Interviewer: The target is the quinol monooxygenase YgiN from Celerinatantimonas.

Target sequence: MLLAPNDTIRVIALAHAKEGQRDALKQAFIQIIDKVRQEDGCLGYQFHVDQSDPNQFLMDEIWRDQAALDKHGQTDYFLNLVKTIEPLLAEPLLVRVFSPIY

Starting nanobody, numbered sequentially: QVQLQESGGGLVQAGGSLRLSCAASGRTSSINRMGWFRQAPGKEREFVATVFEVYNLMVYADFVKGRFTLSRDNAKNMVYLQMNSLKPEDTAVYYCGATDSGRLSLDYRDYDYWGQGTQVTVSS

All structures and binding outcomes here are computed predictions, not measurements.

The first step is Val54→Ile/Tyr55→Thr/Gly102→Asp/Arg103→Leu. What do those nanobody residues touch, and what happens?

Designer: In CDR2, Val54 rests against the target's Val95 and Val97. Tyr55 contacts its Val11, Leu69, His72, Phe78 and Val95, and hydrogen-bonds to Glu61. In CDR3, Gly102 pairs backbones with target Val95, while Arg103 lies along Glu91, Pro92 and Leu94, forming a salt bridge to Glu91 and a hydrogen bond to Pro92's backbone. Predicted binding is far weaker, with no reliable pose to show which edit matters. The starting design stays the parent.

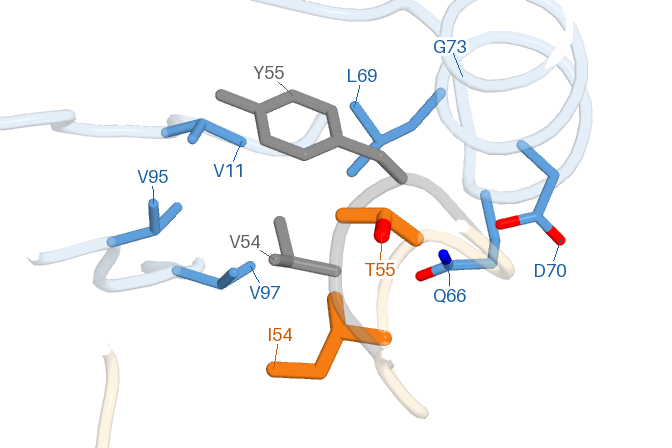
Tyr55→Thr/Val54→Ile overlaid on the parent's pose near Leu69 and Val95, with old side chains gray, new ones orange and target residues blue. In every panel, a dashed line is a polar contact in that particular model; a bond that most other predictions lack is treated as absent in the text.

Interviewer: What about Gly102→Tyr/Arg103→Ile/Leu104→Asn/Ser105→Leu?

Designer: Leu104 pairs backbones with target Leu93 and contacts Leu93 and Val95; Ser105 touches target Pro92. The predicted effect is strongly negative. No dependable pose emerges, perhaps because this whole stretch must fit against the target's strand.

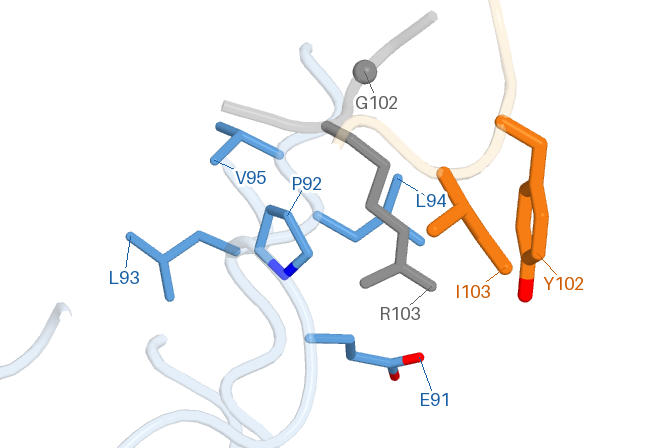
Arg103→Ile/Gly102→Tyr overlaid on the parent's pose beside target Glu91 through Val95.

Interviewer: And Val54→Trp/Tyr55→His/Gly102→Tyr/Arg103→Lys?

Designer: This revisits the first step's positions, which grip target Val95 and Glu91. It is predicted to impair binding severely, leaving the pose uncertain. Large rings replacing valine and glycine may crowd the interface.

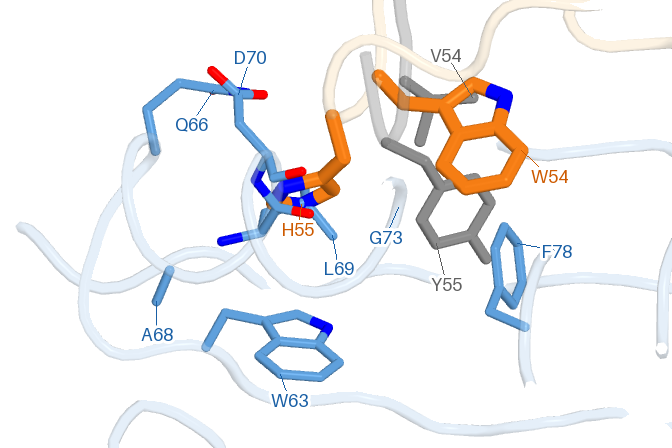
Tyr55→His/Val54→Trp overlaid on the parent's pose near target Leu69 and Phe78.

Interviewer: Next is Tyr55→His/Asn56→Tyr/Leu104→Ile/Ser105→Gly.

Designer: Asn56 sits against target Asp70 and makes a backbone hydrogen bond with Gln74. Predicted binding is much weaker. Both loops change and no trustworthy pose remains, so the cause is unclear.

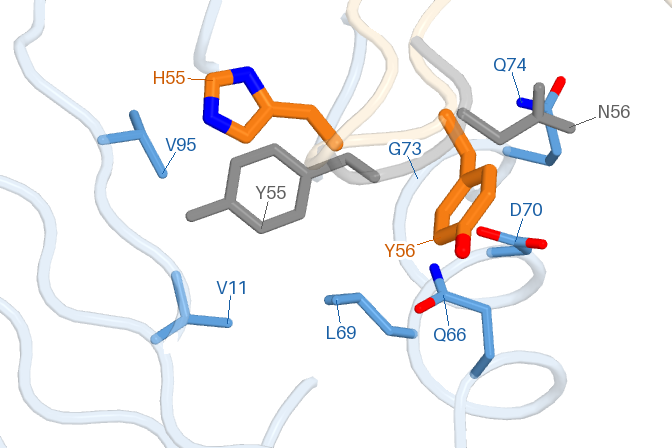
Tyr55→His/Asn56→Tyr overlaid on the parent's pose near target Asp70 and Gln74.

Interviewer: How does Asn56→His/Arg103→Val/Leu104→Phe/Ser105→Ile fare?

Designer: These residues touch target Asp70 and the stretch from Glu91 to Val95. The predicted effect is very negative, without a credible pose. Valine cannot supply arginine's salt bridge, which may contribute.

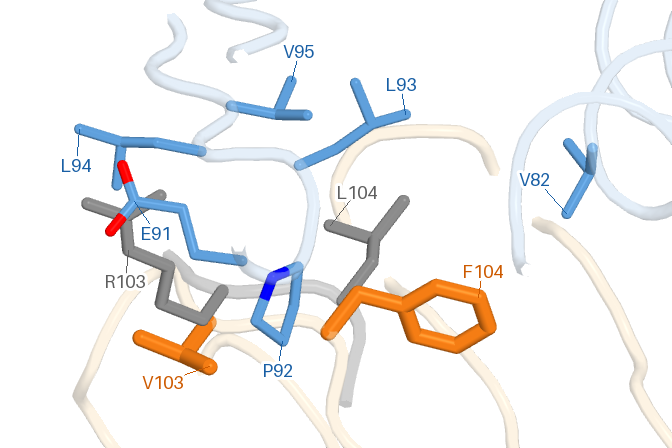
Arg103→Val/Leu104→Phe overlaid on the parent's pose near target Glu91 and Leu93.

Interviewer: What about Tyr55→Phe/Asn56→Lys, where the old residues meet target Glu61 and Asp70?

Designer: Predicted binding is weaker. Phe55 keeps the contacts with target Leu69, His72, Phe78 and Val95 but loses Val11 and Glu61. Lys56 gains a salt bridge to target Asp70. An exposed ion pair often adds little and may not offset those losses, though either edit could be responsible.

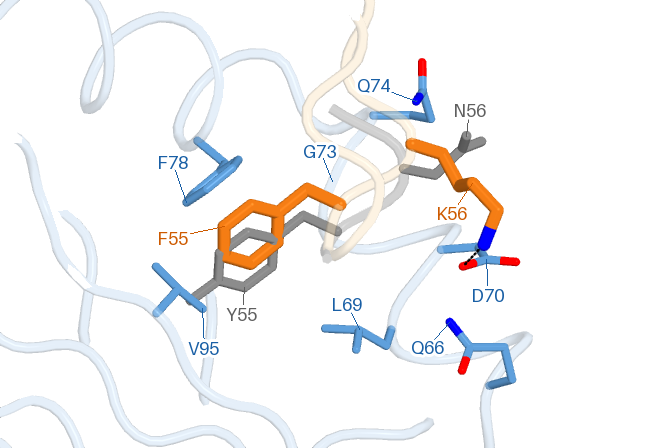
Tyr55→Phe/Asn56→Lys near target Leu69, Asp70 and Phe78.

Interviewer: Then comes Tyr55→Ile/Leu57→Ile/Gly102→Pro/Leu104→Ser.

Designer: Leu57 leans on the target's helical Phe78 and Val82, and the others all meet Val95. The combination is predicted to impair binding greatly. With no reliable pose, I can only suspect lost hydrophobic packing at positions 55 and 104.

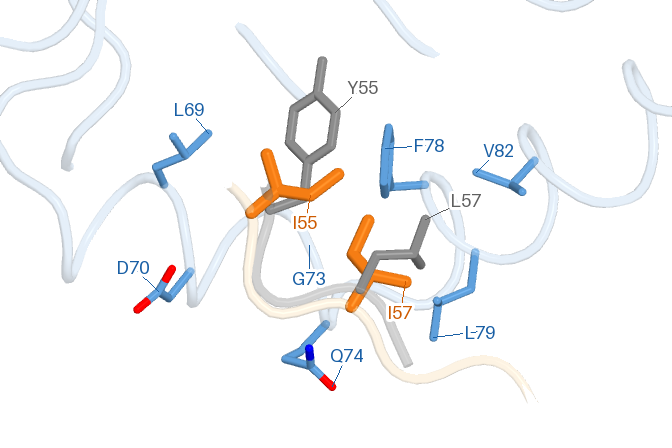
Tyr55→Ile/Leu57→Ile overlaid on the parent's pose near target Phe78 and Val82.

Interviewer: What does Arg103→Gly do alone, at the contact with target Glu91?

Designer: Its predicted effect is negative. Glycine only grazes target Pro92, Leu93 and Leu94, and Asn56 loses its bond to Gln74. New contacts with target Lys83 and Glu86 apparently don't compensate. This suggests that arginine's charge and long side chain are useful here.

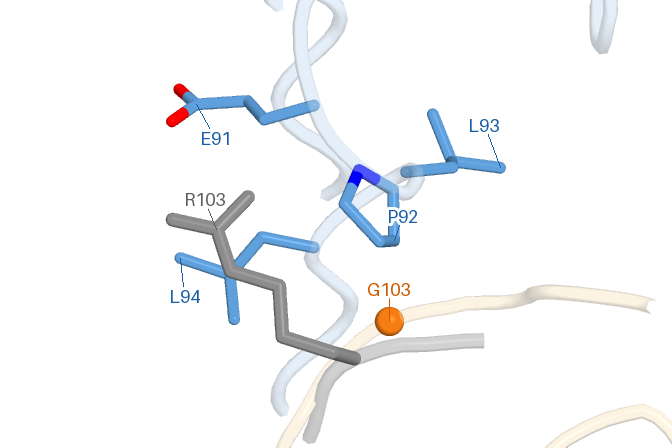
Arg103→Gly beside target Glu91 through Leu94.

Interviewer: And Tyr55→Ser/Leu57→Asp, both of which start against target Phe78?

Designer: Predicted binding is far weaker, and the pose is unresolved. Small polar side chains probably cover this hydrophobic patch poorly.

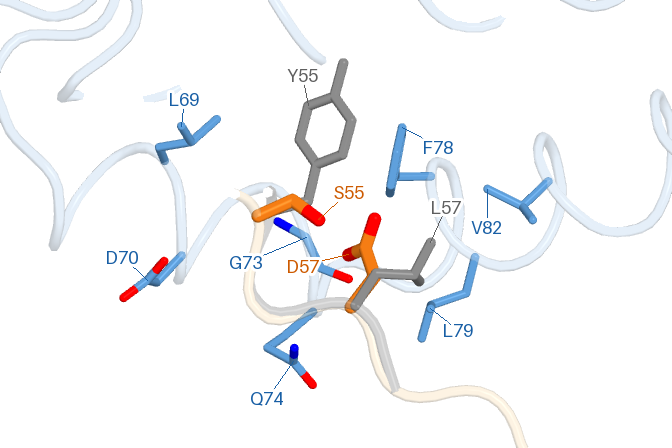
Tyr55→Ser/Leu57→Asp overlaid on the parent's pose near target Leu69 and Phe78.

Interviewer: What about Gly102→Pro alone, at the backbone pairing with target Val95?

Designer: It is predicted to improve binding and becomes the parent. Proline keeps that hydrogen bond and adds packing against target Leu94 and Arg96. Its ring may also steady the loop. Step seven included this edit, so a combination can hide a useful change.

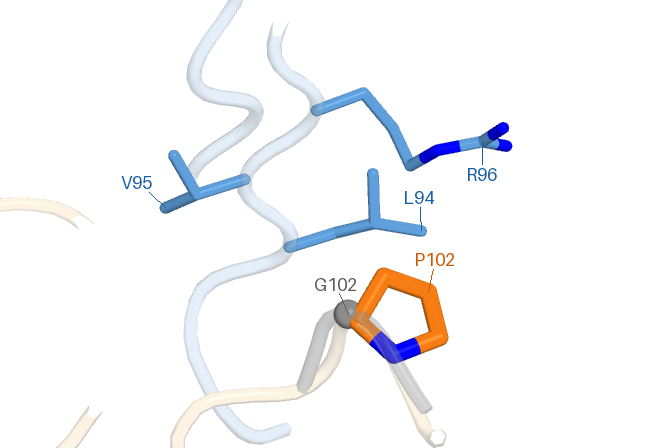
Gly102→Pro beside target Leu94, Val95 and Arg96.

Interviewer: On that parent, what does Tyr55→Leu/Arg103→Ile do?

Designer: The old residues bond to target Glu61 and Glu91. The predicted effect is heavily negative, with no convincing pose. Aliphatic replacements offer neither the aromatic ring nor the charge, which may explain it.

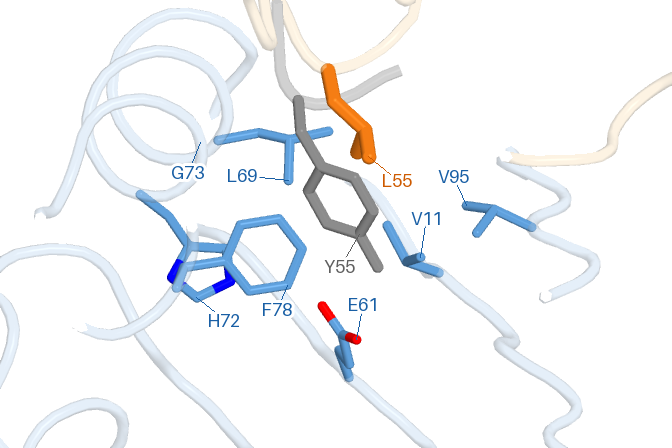
Tyr55→Leu near target Glu61, His72 and Phe78.

Interviewer: And Arg103→Gln/Leu104→Gln, which lie along target Glu91 through Val95?

Designer: Predicted binding is much weaker, and the placement is uncertain. Glutamine plausibly substitutes poorly for both a positive charge and a hydrophobic contact.

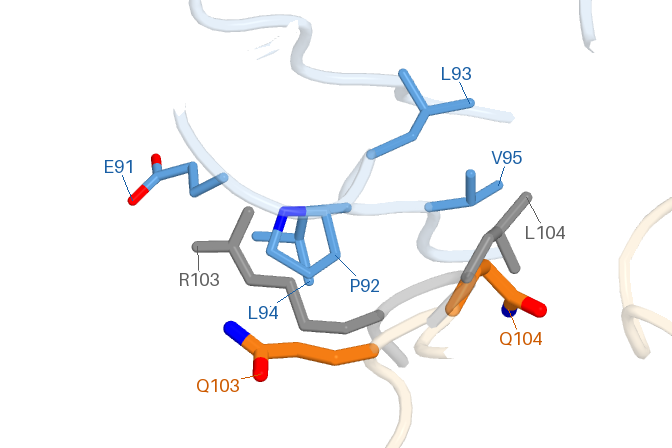
Arg103→Gln/Leu104→Gln beside target Glu91 through Val95.

Interviewer: Next is Val54→Trp/Arg103→Ile, at the contacts with target Val97 and Glu91.

Designer: The pair is predicted to impair binding sharply. No firm pose is available, so crowding by tryptophan and loss of the salt bridge are only possibilities.

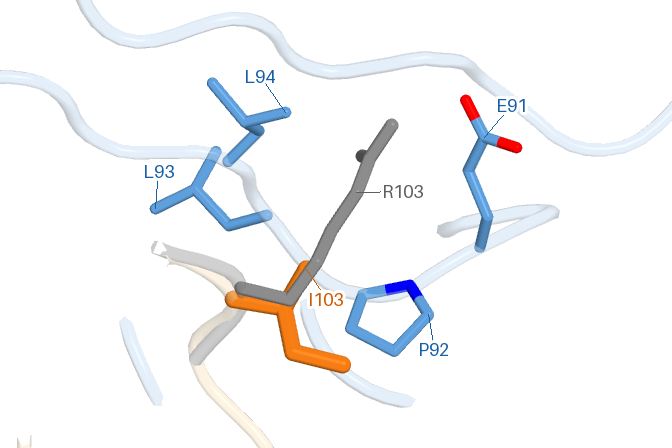
Arg103→Ile near target Glu91 and Leu94.

Interviewer: What about Leu57→Ala/Leu106→Thr?

Designer: Leu57 contacts target Phe78 and Val82, while Leu106 has no consistent partner. Predicted binding is stronger, and both edits carry forward. Ala57 touches target Gly73, and Thr106 hydrogen-bonds to Glu86. The nanobody's Phe52 now reaches target Val82, and its Asp62 forms a salt bridge with Lys83. Alanine may allow a closer fit while threonine adds a polar anchor, but their shares can't be separated.

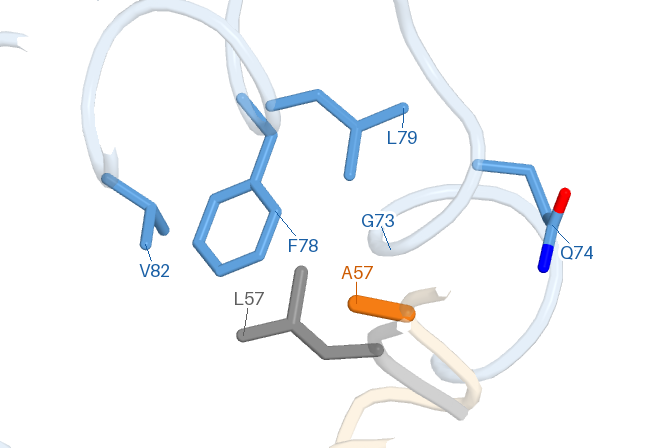
Leu57→Ala near target Gly73, Phe78 and Val82.

Interviewer: Then Arg33→Ser/Asn56→Ser/Leu104→Tyr/Asp110→Asn?

Designer: Arg33, in CDR1, has no lasting target contact, and Asp110 only brushes target Pro92. Asn56 meets target Asp70, and Leu104 meets Leu93 and Val95. The predicted effect is positive, making this the parent. Ser56 hydrogen-bonds to target Asp70, and Tyr104 reaches Val82 while retaining the Leu93 backbone pairing. Phe52 gains target Leu93 and Val95, and Arg103 gains Leu93, although Tyr55 loses Val11. A better-filled hydrophobic patch could explain the gain, but no edit is isolated, and contacts reveal no role for Ser33 or Asn110.

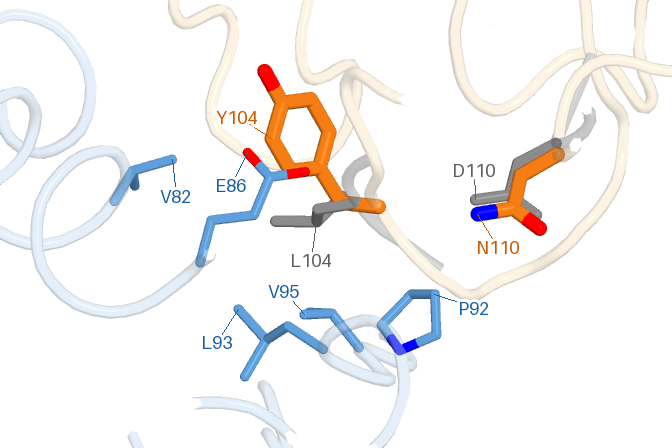
Leu104→Tyr/Asp110→Asn near target Val82, Pro92 and Leu93.

Interviewer: What about Tyr55→Phe/Tyr104→Leu, where the tyrosines touch target Glu61 and Val82?

Designer: Predicted binding is about the same, so the parent stays. Phe55 loses target Glu61 but keeps its other packing. Leu104 trades target Val82 for Val95, and Phe52 loses Leu93 and Val95. Unless the edits offset each other, neither tyrosine is essential. That also cautions against blaming step six on phenylalanine alone.

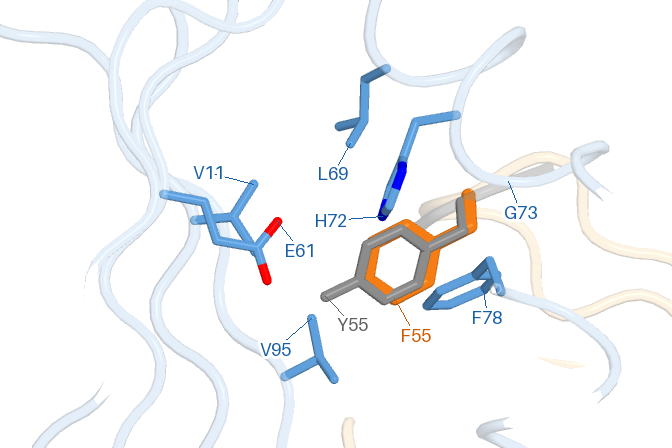
Tyr55→Phe near target Glu61, Leu69 and Phe78.

Interviewer: And Arg103→Tyr/Ser105→Pro, both of which start against target Pro92?

Designer: They are predicted to impair binding substantially. Tyr103 touches target Pro92 and Leu94 but lacks arginine's polar bonds, and Pro105 makes no stable contact. Phe52 also loses target Val82 and Leu93, and Tyr60 its backbone bond with Lys83, suggesting that the disturbance spreads beyond the loop.

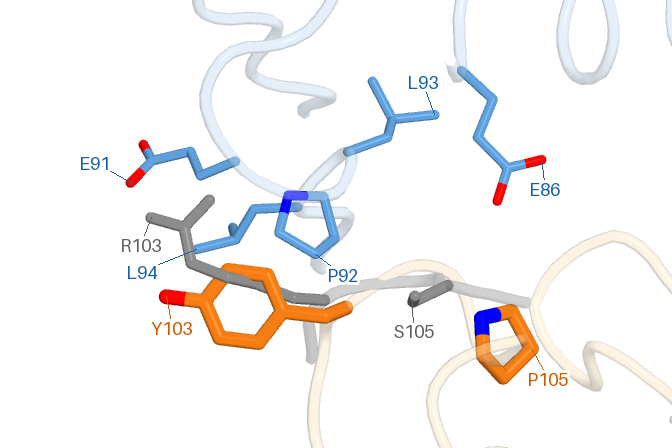
Arg103→Tyr/Ser105→Pro near target Glu91, Pro92 and Leu94.

Interviewer: What happens with Phe52→Leu/Ser56→Arg/Arg103→Lys/Tyr104→Phe?

Designer: Phe52 covers target Val82, Leu93 and Val95; the others engage Asp70, Glu91 and Val82, respectively. Predicted binding is far weaker. Leu52 loses steady contact, while Phe104 keeps tyrosine's partners. Lys103 retains the salt bridge but drops the Pro92 hydrogen bond and Leu93 contact, and Arg56 forms a salt bridge with target Asp70. Ion pairs seemingly cannot make up for the lost fit, though no single edit can be blamed.

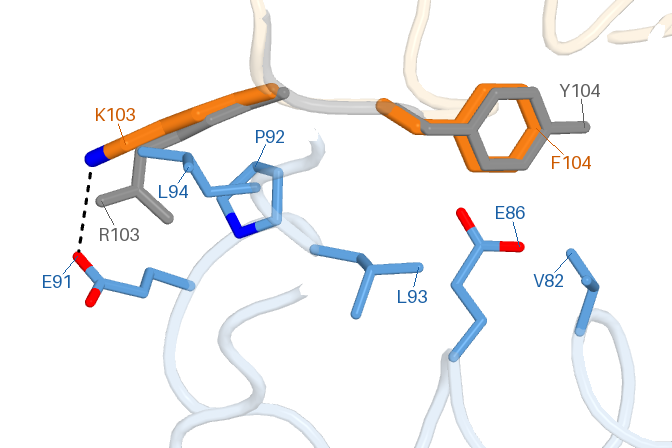
Arg103→Lys/Tyr104→Phe near target Val82, Glu91 and Leu93.

Interviewer: Which design is best overall?

Designer: The one from step fifteen, carrying Arg33→Ser/Asn56→Ser/Leu57→Ala/Gly102→Pro/Leu104→Tyr/Leu106→Thr/Asp110→Asn. Its predicted binding is far stronger than the starting design's, and its modelled interface is confident.

Final sequence: QVQLQESGGGLVQAGGSLRLSCAASGRTSSINSMGWFRQAPGKEREFVATVFEVYSAMVYADFVKGRFTLSRDNAKNMVYLQMNSLKPEDTAVYYCGATDSPRYSTDYRNYDYWGQGTQVTVSS

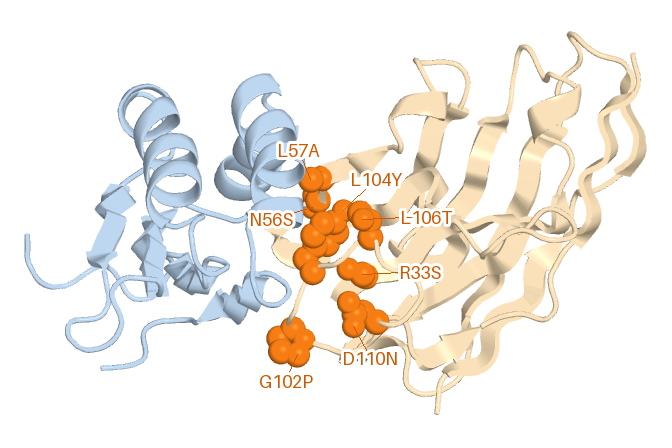
The final complex, with the target pale blue, the nanobody pale orange and side chains that differ from the start as orange spheres.

Interviewer: What does this target want from a binder?

Designer: The predictions favor backbone pairing with its Leu93 and Val95, supplied by proline at nanobody position 102 and tyrosine or leucine at 104. Between them, they favor Arg103 reaching target Glu91 and Pro92. The target's hydrophobic surface suits tyrosine or phenylalanine at 55, against Leu69, His72 and Phe78, with Phe52 over Val82 and Leu93, and a compact Val54 beside Val97.

Around that core, the favored design has small residues: Ala57 by target Gly73, Ser105 by Pro92, and Ser56 and Thr106 hydrogen-bonding to Asp70 and Glu86. Framework residues Tyr60 and Asp62 hold target Lys83.

The predictions argue against replacing Arg103. They also disfavor losing the phenyl rings at 52 and 55, tryptophan at 54, long basic residues at 56 and polar, nonaromatic ones at 104, although those warnings all rest on combined edits.